# Shaping an antibody Fv against a Treponema KTSC domain-containing protein

The most distinctive residue of this site is a helical arginine whose next neighbour in the chain is a glutamate. It belongs to a KTSC domain-containing protein from Treponema, of which this sequence may be a single domain. All structures and binding changes here are computational predictions, not measured results.

Target: MTRDEFKVLVEVRRSFDFNLLGKTWMLNVERTSDGGTEILFGEQYSVPEHYENFTHLMADARVGNKFLREALTDIQ

Starting Fv: VH: DVQLQESGPSLVKPSQTLSLTCSVTGDSITIEFWSWIRKFPGNRLEYMGYVYDDEDTYYNPSLKSRISITRDTSKNQYYLDLNSVTTEDTATYYCANLDGDYWGQGTLVTVSA VL: DIVLTQSPATLSVTPGNSVSLSCRASQSIKEDLHWYQQKSHESPRLLIKFADTLESGIPSRFSGSGSGTDFTLSINSVETEDFGMYFCQQQNYLYFTFGGGTKLEIK

Structure prediction before any mutation:
Amino acid sequence: MTRDEFKVLVEVRRSFDFNLLGKTWMLNVERTSDGGTEILFGEQYSVPEHYENFTHLMADARVGNKFLREALTDIQ
Amino acid sequence: DVQLQESGPSLVKPSQTLSLTCSVTGDSITIEFWSWIRKFPGNRLEYMGYVYDDEDTYYNPSLKSRISITRDTSKNQYYLDLNSVTTEDTATYYCANLDGDYWGQGTLVTVSA
Amino acid sequence: DIVLTQSPATLSVTPGNSVSLSCRASQSIKEDLHWYQQKSHESPRLLIKFADTLESGIPSRFSGSGSGTDFTLSINSVETEDFGMYFCQQQNYLYFTFGGGTKLEIK
């Protein structure tokens, strides 16, 4: 999927999993104590990493030896 | 194929604003990390910042009070404004999209009285 | 902030010999270290991401290794086209950081 489509998915679903590179990945959008949001992302059954927003997720998130932003077209 | 090209003045006086344009061809400006990077005469690189979309920009803390990066999707361009320049801002300026490792050719800007 | 220290500043080599370039981070960055090449009068290009993953189209004589704080770029049998600057780079959402660079030049 495109980066724009993935952004819409995150905004609409707020909690979902997907298959990528033979693994299951979990994404959750959580509220913070200051009234904002954050994104939790990681491999299923692992402690997720925390991202301030979608831009931070796209900047830093890793799936194996790729950035998540590079692998969006492979999401099942 | 994506191509990036810098344009703007090659000479700027101290205390003025340096304004550069990056023109993108071969694809539309999307939600990606549209960046400015500069190389100083000593061959050191400095990442200056990016515009991701109209609401999401990031600036190197050493430049934060002086820098603005904006985009115009209708012209398929993004821009650098660096205020209050000094001779220490003399460098080759690159526009770049690091998502796909696309770089402009670079433009030398000299800040001189 | 994370500082990337590259050594040596200049490395002179005869074509055909092999070399290693060092990059040291001021604190652990795991494997989030990337290598760029910039030849004279050219723009930088990405060679290696995540310490050891070679980018598509980069010759196999380039390789990378390391994790944590100590990283190495190796060039097996240097060719004349390899002379130029090499930068290590790490990124954090807030900013990207380059090392000071290593100049690879003909001996």

Numbering is sequential along each chain. Binder residues are marked VH or VL, and unmarked residues are the target's.

## The amino-terminal helix and the Arg62–Phe67 loop

Step 1 applies VH Ser28Thr/Leu98Met and VL Thr53Val to the starting design, which has no reliable placement and so no assignable contacts. The combination is favored by the calculation and becomes the current lead. VL Val53 in CDR-L2 rests against Asn65, VH Met98 in CDR-H3 grazes Arg69, and VH Thr28 in CDR-H1 makes no lasting contact. Added packing may help, but no single substitution can be credited.

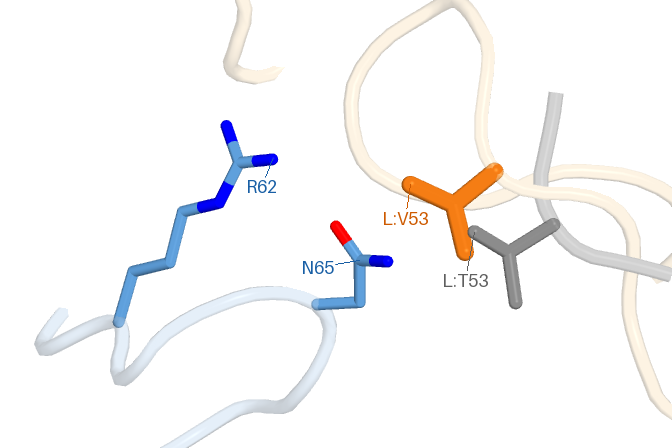
VL Thr53Val beside Arg62 and Asn65, with the old side chain gray, the new one orange and target residues blue. In every panel, a dashed line is a polar contact in that particular model; the discussion ignores those that don't recur across predictions.

Step 2 tries VH Ile31Ser with VL Val53Thr/Tyr93Asn. VH Ile31 in CDR-H1 lies against Arg3, Asp4, Lys7 and Phe54, and VL Tyr93 in CDR-L3 against His56; their backbones hydrogen-bond to Arg3 and Asp60, respectively. VL Val53 touches Asn65. The variant is predicted to bind much more weakly and is dropped. It cannot be placed reliably, perhaps because all three positions lose nonpolar surface.

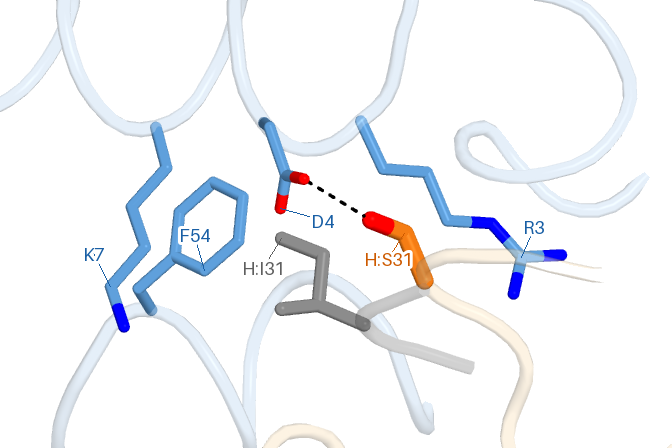
VH Ile31Ser near Arg3, Asp4, Lys7 and Phe54.

Step 3 pairs VH Asp53Val with VL Phe50Tyr. VH Asp53 in CDR-H2 forms a salt bridge with Lys7, while VL Phe50 in CDR-L2 nestles among Arg62, Asn65, Lys66 and Phe67. The pair is expected to hurt, so the current lead stays. No clear binding mode emerges; either the lost charge or the added hydroxyl could be responsible.

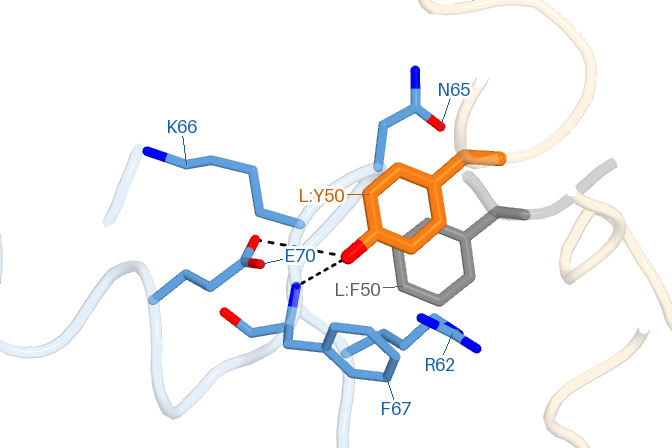
VL Phe50Tyr with Arg62, Asn65, Lys66, Phe67 and Glu70.

Step 4 introduces VH Ile31Glu, at the contact with Arg3, Asp4, Lys7 and Phe54, and VL Gln91Glu, where the CDR-L3 glutamine touches Phe67 and hydrogen-bonds to the Ala59 backbone. It is inferior by the score and is set aside. Its placement is uncertain, but a charged glutamate cannot donate a hydrogen bond as glutamine does, and either new charge may be costly to bury.

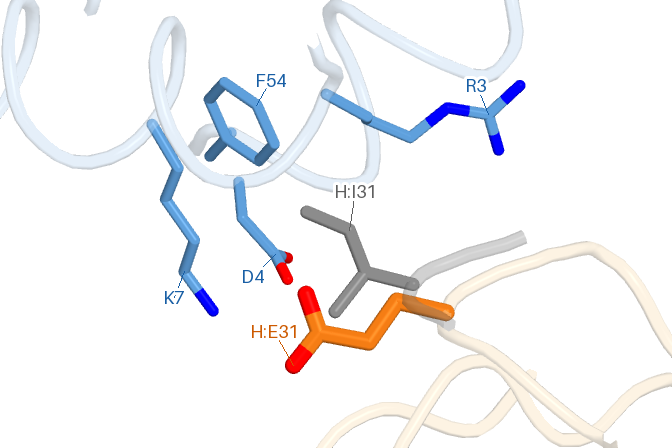
VH Ile31Glu beside Arg3, Asp4, Lys7 and Phe54.

## The Phe54–Asp60 helix and its flanks

Step 5 combines VH Tyr52Leu with VL Phe50Asn/Tyr93Leu. VH Tyr52 in CDR-H2 covers Phe54, Thr55 and Met58, VL Phe50 meets the loop, and VL Tyr93 contacts His56 and Asp60. The calculation strongly disfavors this set, which is discarded. The model finds no dependable arrangement, plausibly because three broad aromatic surfaces disappear together.

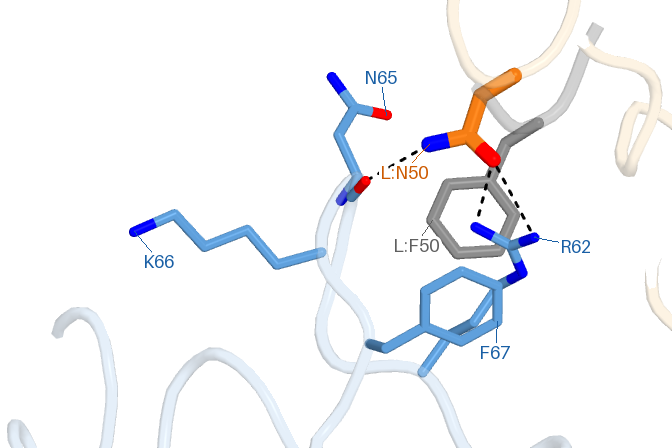
VL Phe50Asn facing Arg62, Asn65, Lys66 and Phe67.

Step 6 makes VH Phe33Leu/Asp99His and VL Asn92Val. VH Phe33 in CDR-H1 sits on Thr55, Met58 and Ala59, VH Asp99 in CDR-H3 forms salt bridges with Arg3 and Arg69, and VL Asn92 in CDR-L3 brushes Asp60. This is predicted to weaken binding and is not kept. Reduced helix packing is one possible cause, though there is no trustworthy structure to check.

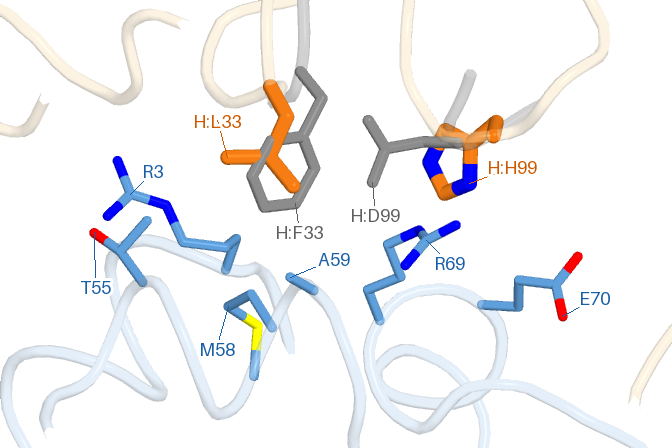
VH Phe33Leu/Asp99His with Arg3, Thr55, Met58, Ala59, Arg69 and Glu70.

Step 7, VL Gln91Tyr/Tyr93Lys, changes the glutamine contacting Ala59 and Phe67 and the tyrosine contacting His56 and Asp60. It is disfavored by the calculation, leaving the current lead in place. The geometry is unresolved, so crowding at VL 91 and lost ring packing at VL 93 are only candidate explanations.

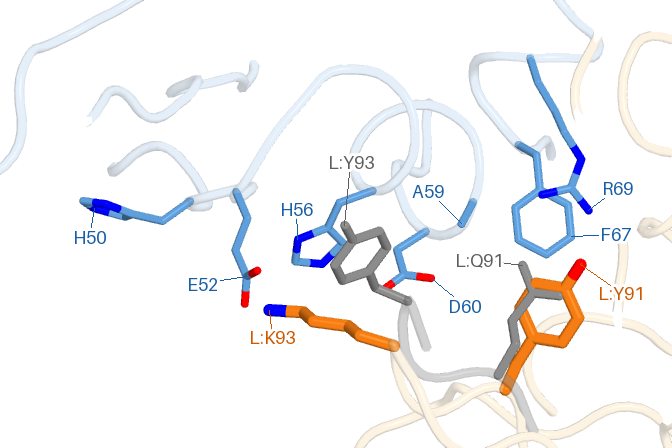
VL Gln91Tyr/Tyr93Lys laid onto the earlier design's pose, near His56, Ala59, Asp60 and Phe67.

Step 8 tests VH Tyr50Phe/Asp53Thr and VL Phe50Leu. VH Tyr50 in CDR-H2 only skims Thr55, VH Asp53 pairs with Lys7, and VL Phe50 lies against the loop. The variant is predicted to bind more weakly and is dropped. It has no settled position. As in step 3, the salt bridge and loop contact change together, so their effects cannot be separated.

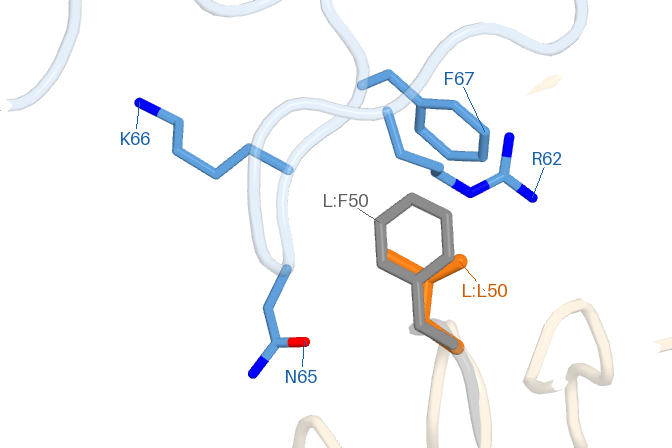
VL Phe50Leu beside Arg62, Asn65, Lys66 and Phe67.

Step 9, VH Phe33Tyr/Tyr52Ser, alters two rings that together cover Phe54, Thr55, Met58 and Ala59. It is expected to hurt considerably and is rejected, with no reliable complex modelled. Steps 5 and 9 both remove the ring at VH 52 and fall far behind, suggesting that it matters, although neither isolates it.

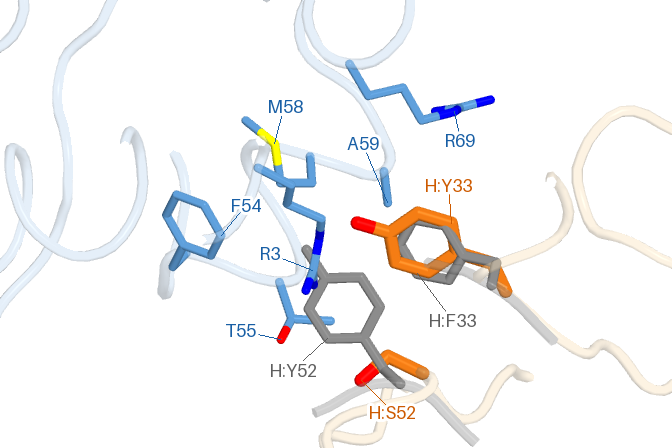
VH Phe33Tyr/Tyr52Ser with Arg3, Phe54, Thr55, Met58, Ala59 and Arg69.

## Around Arg3, Arg69 and Glu70

Step 10 brings VH Asp99Ser and VL Asn92Ser, replacing the aspartate that bridges Arg3 and Arg69 and the asparagine that brushes Asp60. The result is superior by the score and becomes the current lead. VH Ser99 hydrogen-bonds to Arg69, and VL Ser92 to Asp60. VH Glu32 gains a salt bridge with Arg3, and VL Gln91 shifts its hydrogen bond from the Ala59 backbone to Arg69. This rearranged network may more than repay the lost salt bridges.

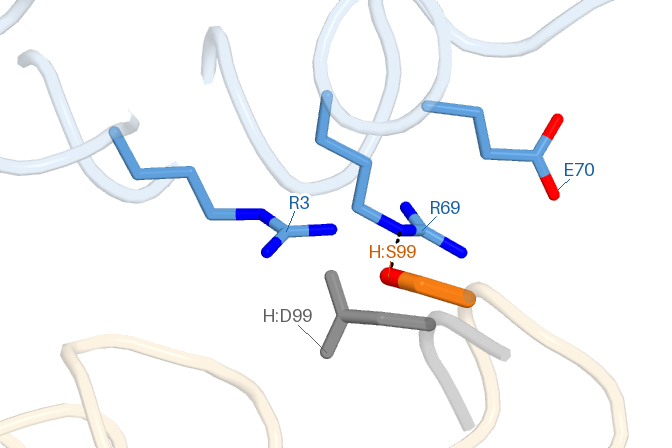
VH Asp99Ser near Arg3, Arg69 and Glu70.

Step 11 makes VH Ile31Tyr/Asp101Lys and VL Phe96Val. VH Ile31 now touches only Asp4, while VH Asp101 in CDR-H3 and VL Phe96 in CDR-L3 have no persistent target partner. The variant is predicted to bind much more tightly and takes over as the current lead.

VH Tyr31 lies against Arg3 and Asp4 and hydrogen-bonds to Asp4. VH Glu32 switches from Arg3 to Arg69, and new hydrogen bonds join VH Tyr52 to Arg3 and VH Ser99 to Glu70. VH Tyr52 loses Phe54, and VH Asp53 loses Lys7. The new tyrosine, offering both ring and hydroxyl, is a tempting explanation, but the other two substitutions, still without steady contacts, could act indirectly.

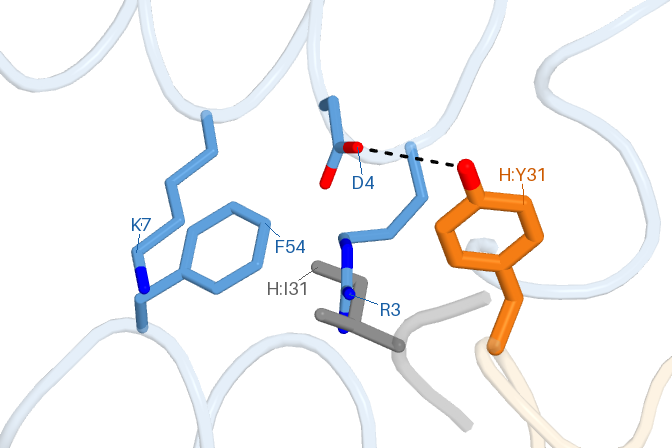
VH Ile31Tyr with Arg3, Asp4, Lys7 and Phe54.

Step 12, VH Tyr31Arg/Tyr52His, replaces the tyrosines that between them engage Arg3, Asp4, Thr55 and Met58. It is predicted to weaken binding, and both tyrosines stay. VH Arg31 merely grazes Thr2 and Arg3, possibly repelled by the latter. VH His52 touches Arg3 and Thr55, but the smaller ring lacks the hydrogen bond and the Met58 contact.

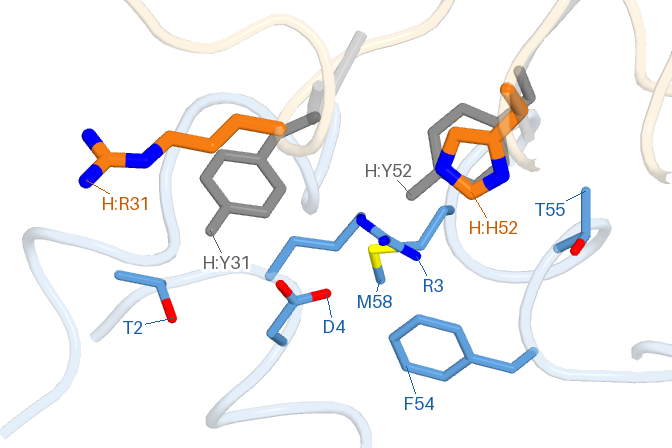
VH Tyr31Arg/Tyr52His near Thr2, Arg3, Asp4, Phe54, Thr55 and Met58.

Step 13 tries VH Ser99Asp/Lys101Tyr and VL Val53Thr. VH Ser99 hydrogen-bonds to Arg69 and Glu70, VH Lys101 has no stable contact, and VL Val53 touches Asn65. The set is far inferior by the score and is discarded. VH Asp99 pairs with Arg69 but puts negative charge close to Glu70, a likely penalty. VH Tyr101 skims Glu70, and VL Thr53 still meets Asn65. Among wider shifts, VL Lys49 gains a salt bridge with Glu70, VL Lys30 loses one with Glu49, and VH Glu32 returns to Arg3, so the cause may be shared.

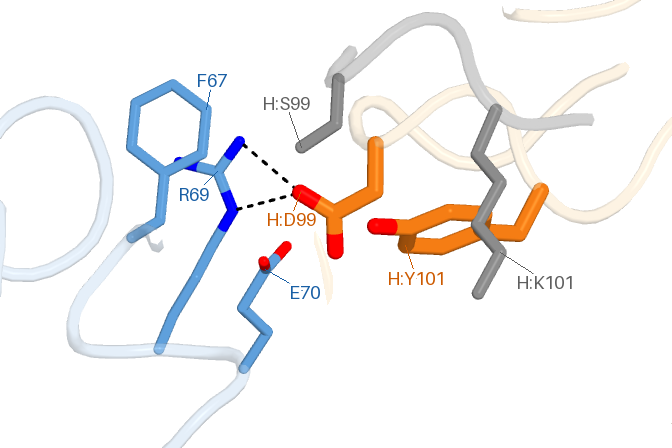
VH Ser99Asp/Lys101Tyr beside Phe67, Arg69 and Glu70.

## The Glu49 strand and the Asn53 loop

Step 14 makes VL Lys30Gln/Asp32Asn in CDR-L1, where the lysine pairs with Glu49 and the aspartate has no regular target partner. Predicted binding is essentially unchanged, and the current lead is retained. Neither amide holds a target contact, which suggests the salt bridge contributes little, unless the second substitution offsets its loss.

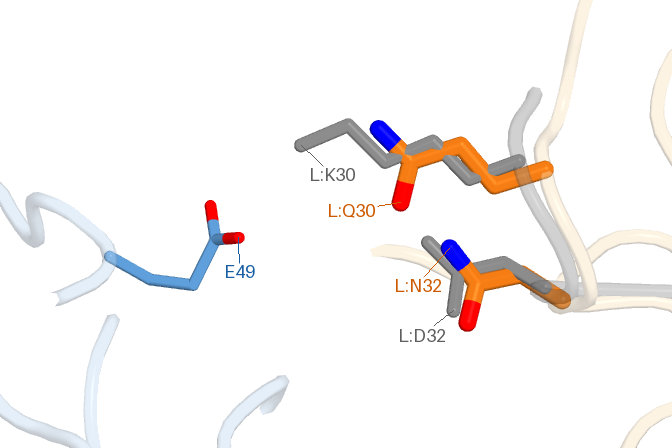
VL Lys30Gln/Asp32Asn with Glu49.

Step 15 combines VH Tyr31Ser/Ser99Ala with VL Tyr93Ser. VH Tyr31 engages Arg3 and Asp4, and VH Ser99 engages Arg69 and Glu70. VL Tyr93 now covers Thr55, His56 and Ala59, hydrogen-bonding to Asn53 and, through its backbone, to Asp60. The variant is strongly disfavored by the calculation and is dropped. VH Ser31 loses contact, VH Ala99 touches only Phe67, and VL Ser93 keeps just the backbone bond. New salt bridges from VH Asp53 to Arg3 and Lys7 apparently cannot replace the lost packing and hydrogen bonds.

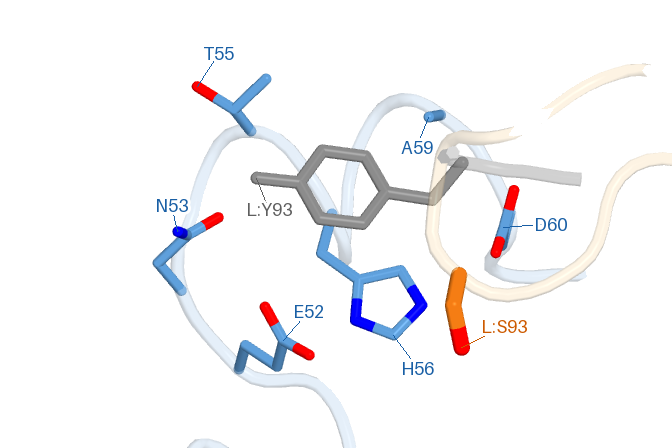
VL Tyr93Ser near Glu52, Asn53, Thr55, His56, Ala59 and Asp60.

## The whole interface

The best design comes from step 11 and is predicted to bind much more tightly than the start, with a confidently modelled interface. It carries VH Ser28Thr/Ile31Tyr/Leu98Met/Asp99Ser/Asp101Lys and VL Thr53Val/Asn92Ser/Phe96Val.

Final Fv: VH: DVQLQESGPSLVKPSQTLSLTCSVTGDTITYEFWSWIRKFPGNRLEYMGYVYDDEDTYYNPSLKSRISITRDTSKNQYYLDLNSVTTEDTATYYCANMSGKYWGQGTLVTVSA VL: DIVLTQSPATLSVTPGNSVSLSCRASQSIKEDLHWYQQKSHESPRLLIKFADVLESGIPSRFSGSGSGTDFTLSINSVETEDFGMYFCQQQSYLYVTFGGGTKLEIK

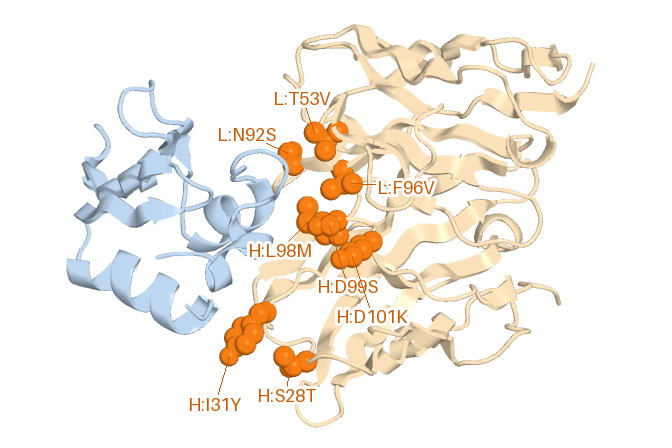
The final complex, with the target pale blue, the binder pale orange and side chains that differ from the start as orange spheres.

Since substitutions always come in groups, preferences at single positions are inferences. The predictions favor aromatic coverage: tyrosine at VH 31 against Arg3 and Asp4; VH Phe33, VH Tyr52 and VL Tyr93 along the Phe54–Asp60 helix; and VL Phe50, beside the small nonpolar VL Val53, against the loop. Around Arg69, they favor a small neutral hydroxyl at VH 99 that can also bond to Glu70, with VH Glu32 supplying the countercharge. VH Asp56 adds a hydrogen bond to Thr55, though its importance is untested.

The predictions argue against shrinking those rings, adding hydroxyls to the two phenylalanines, placing a charge at VH 31, or putting an acid at VH 99 next to Glu70. On this surface, they favor packing combined with well-placed hydrogen bonds over simply adding salt bridges.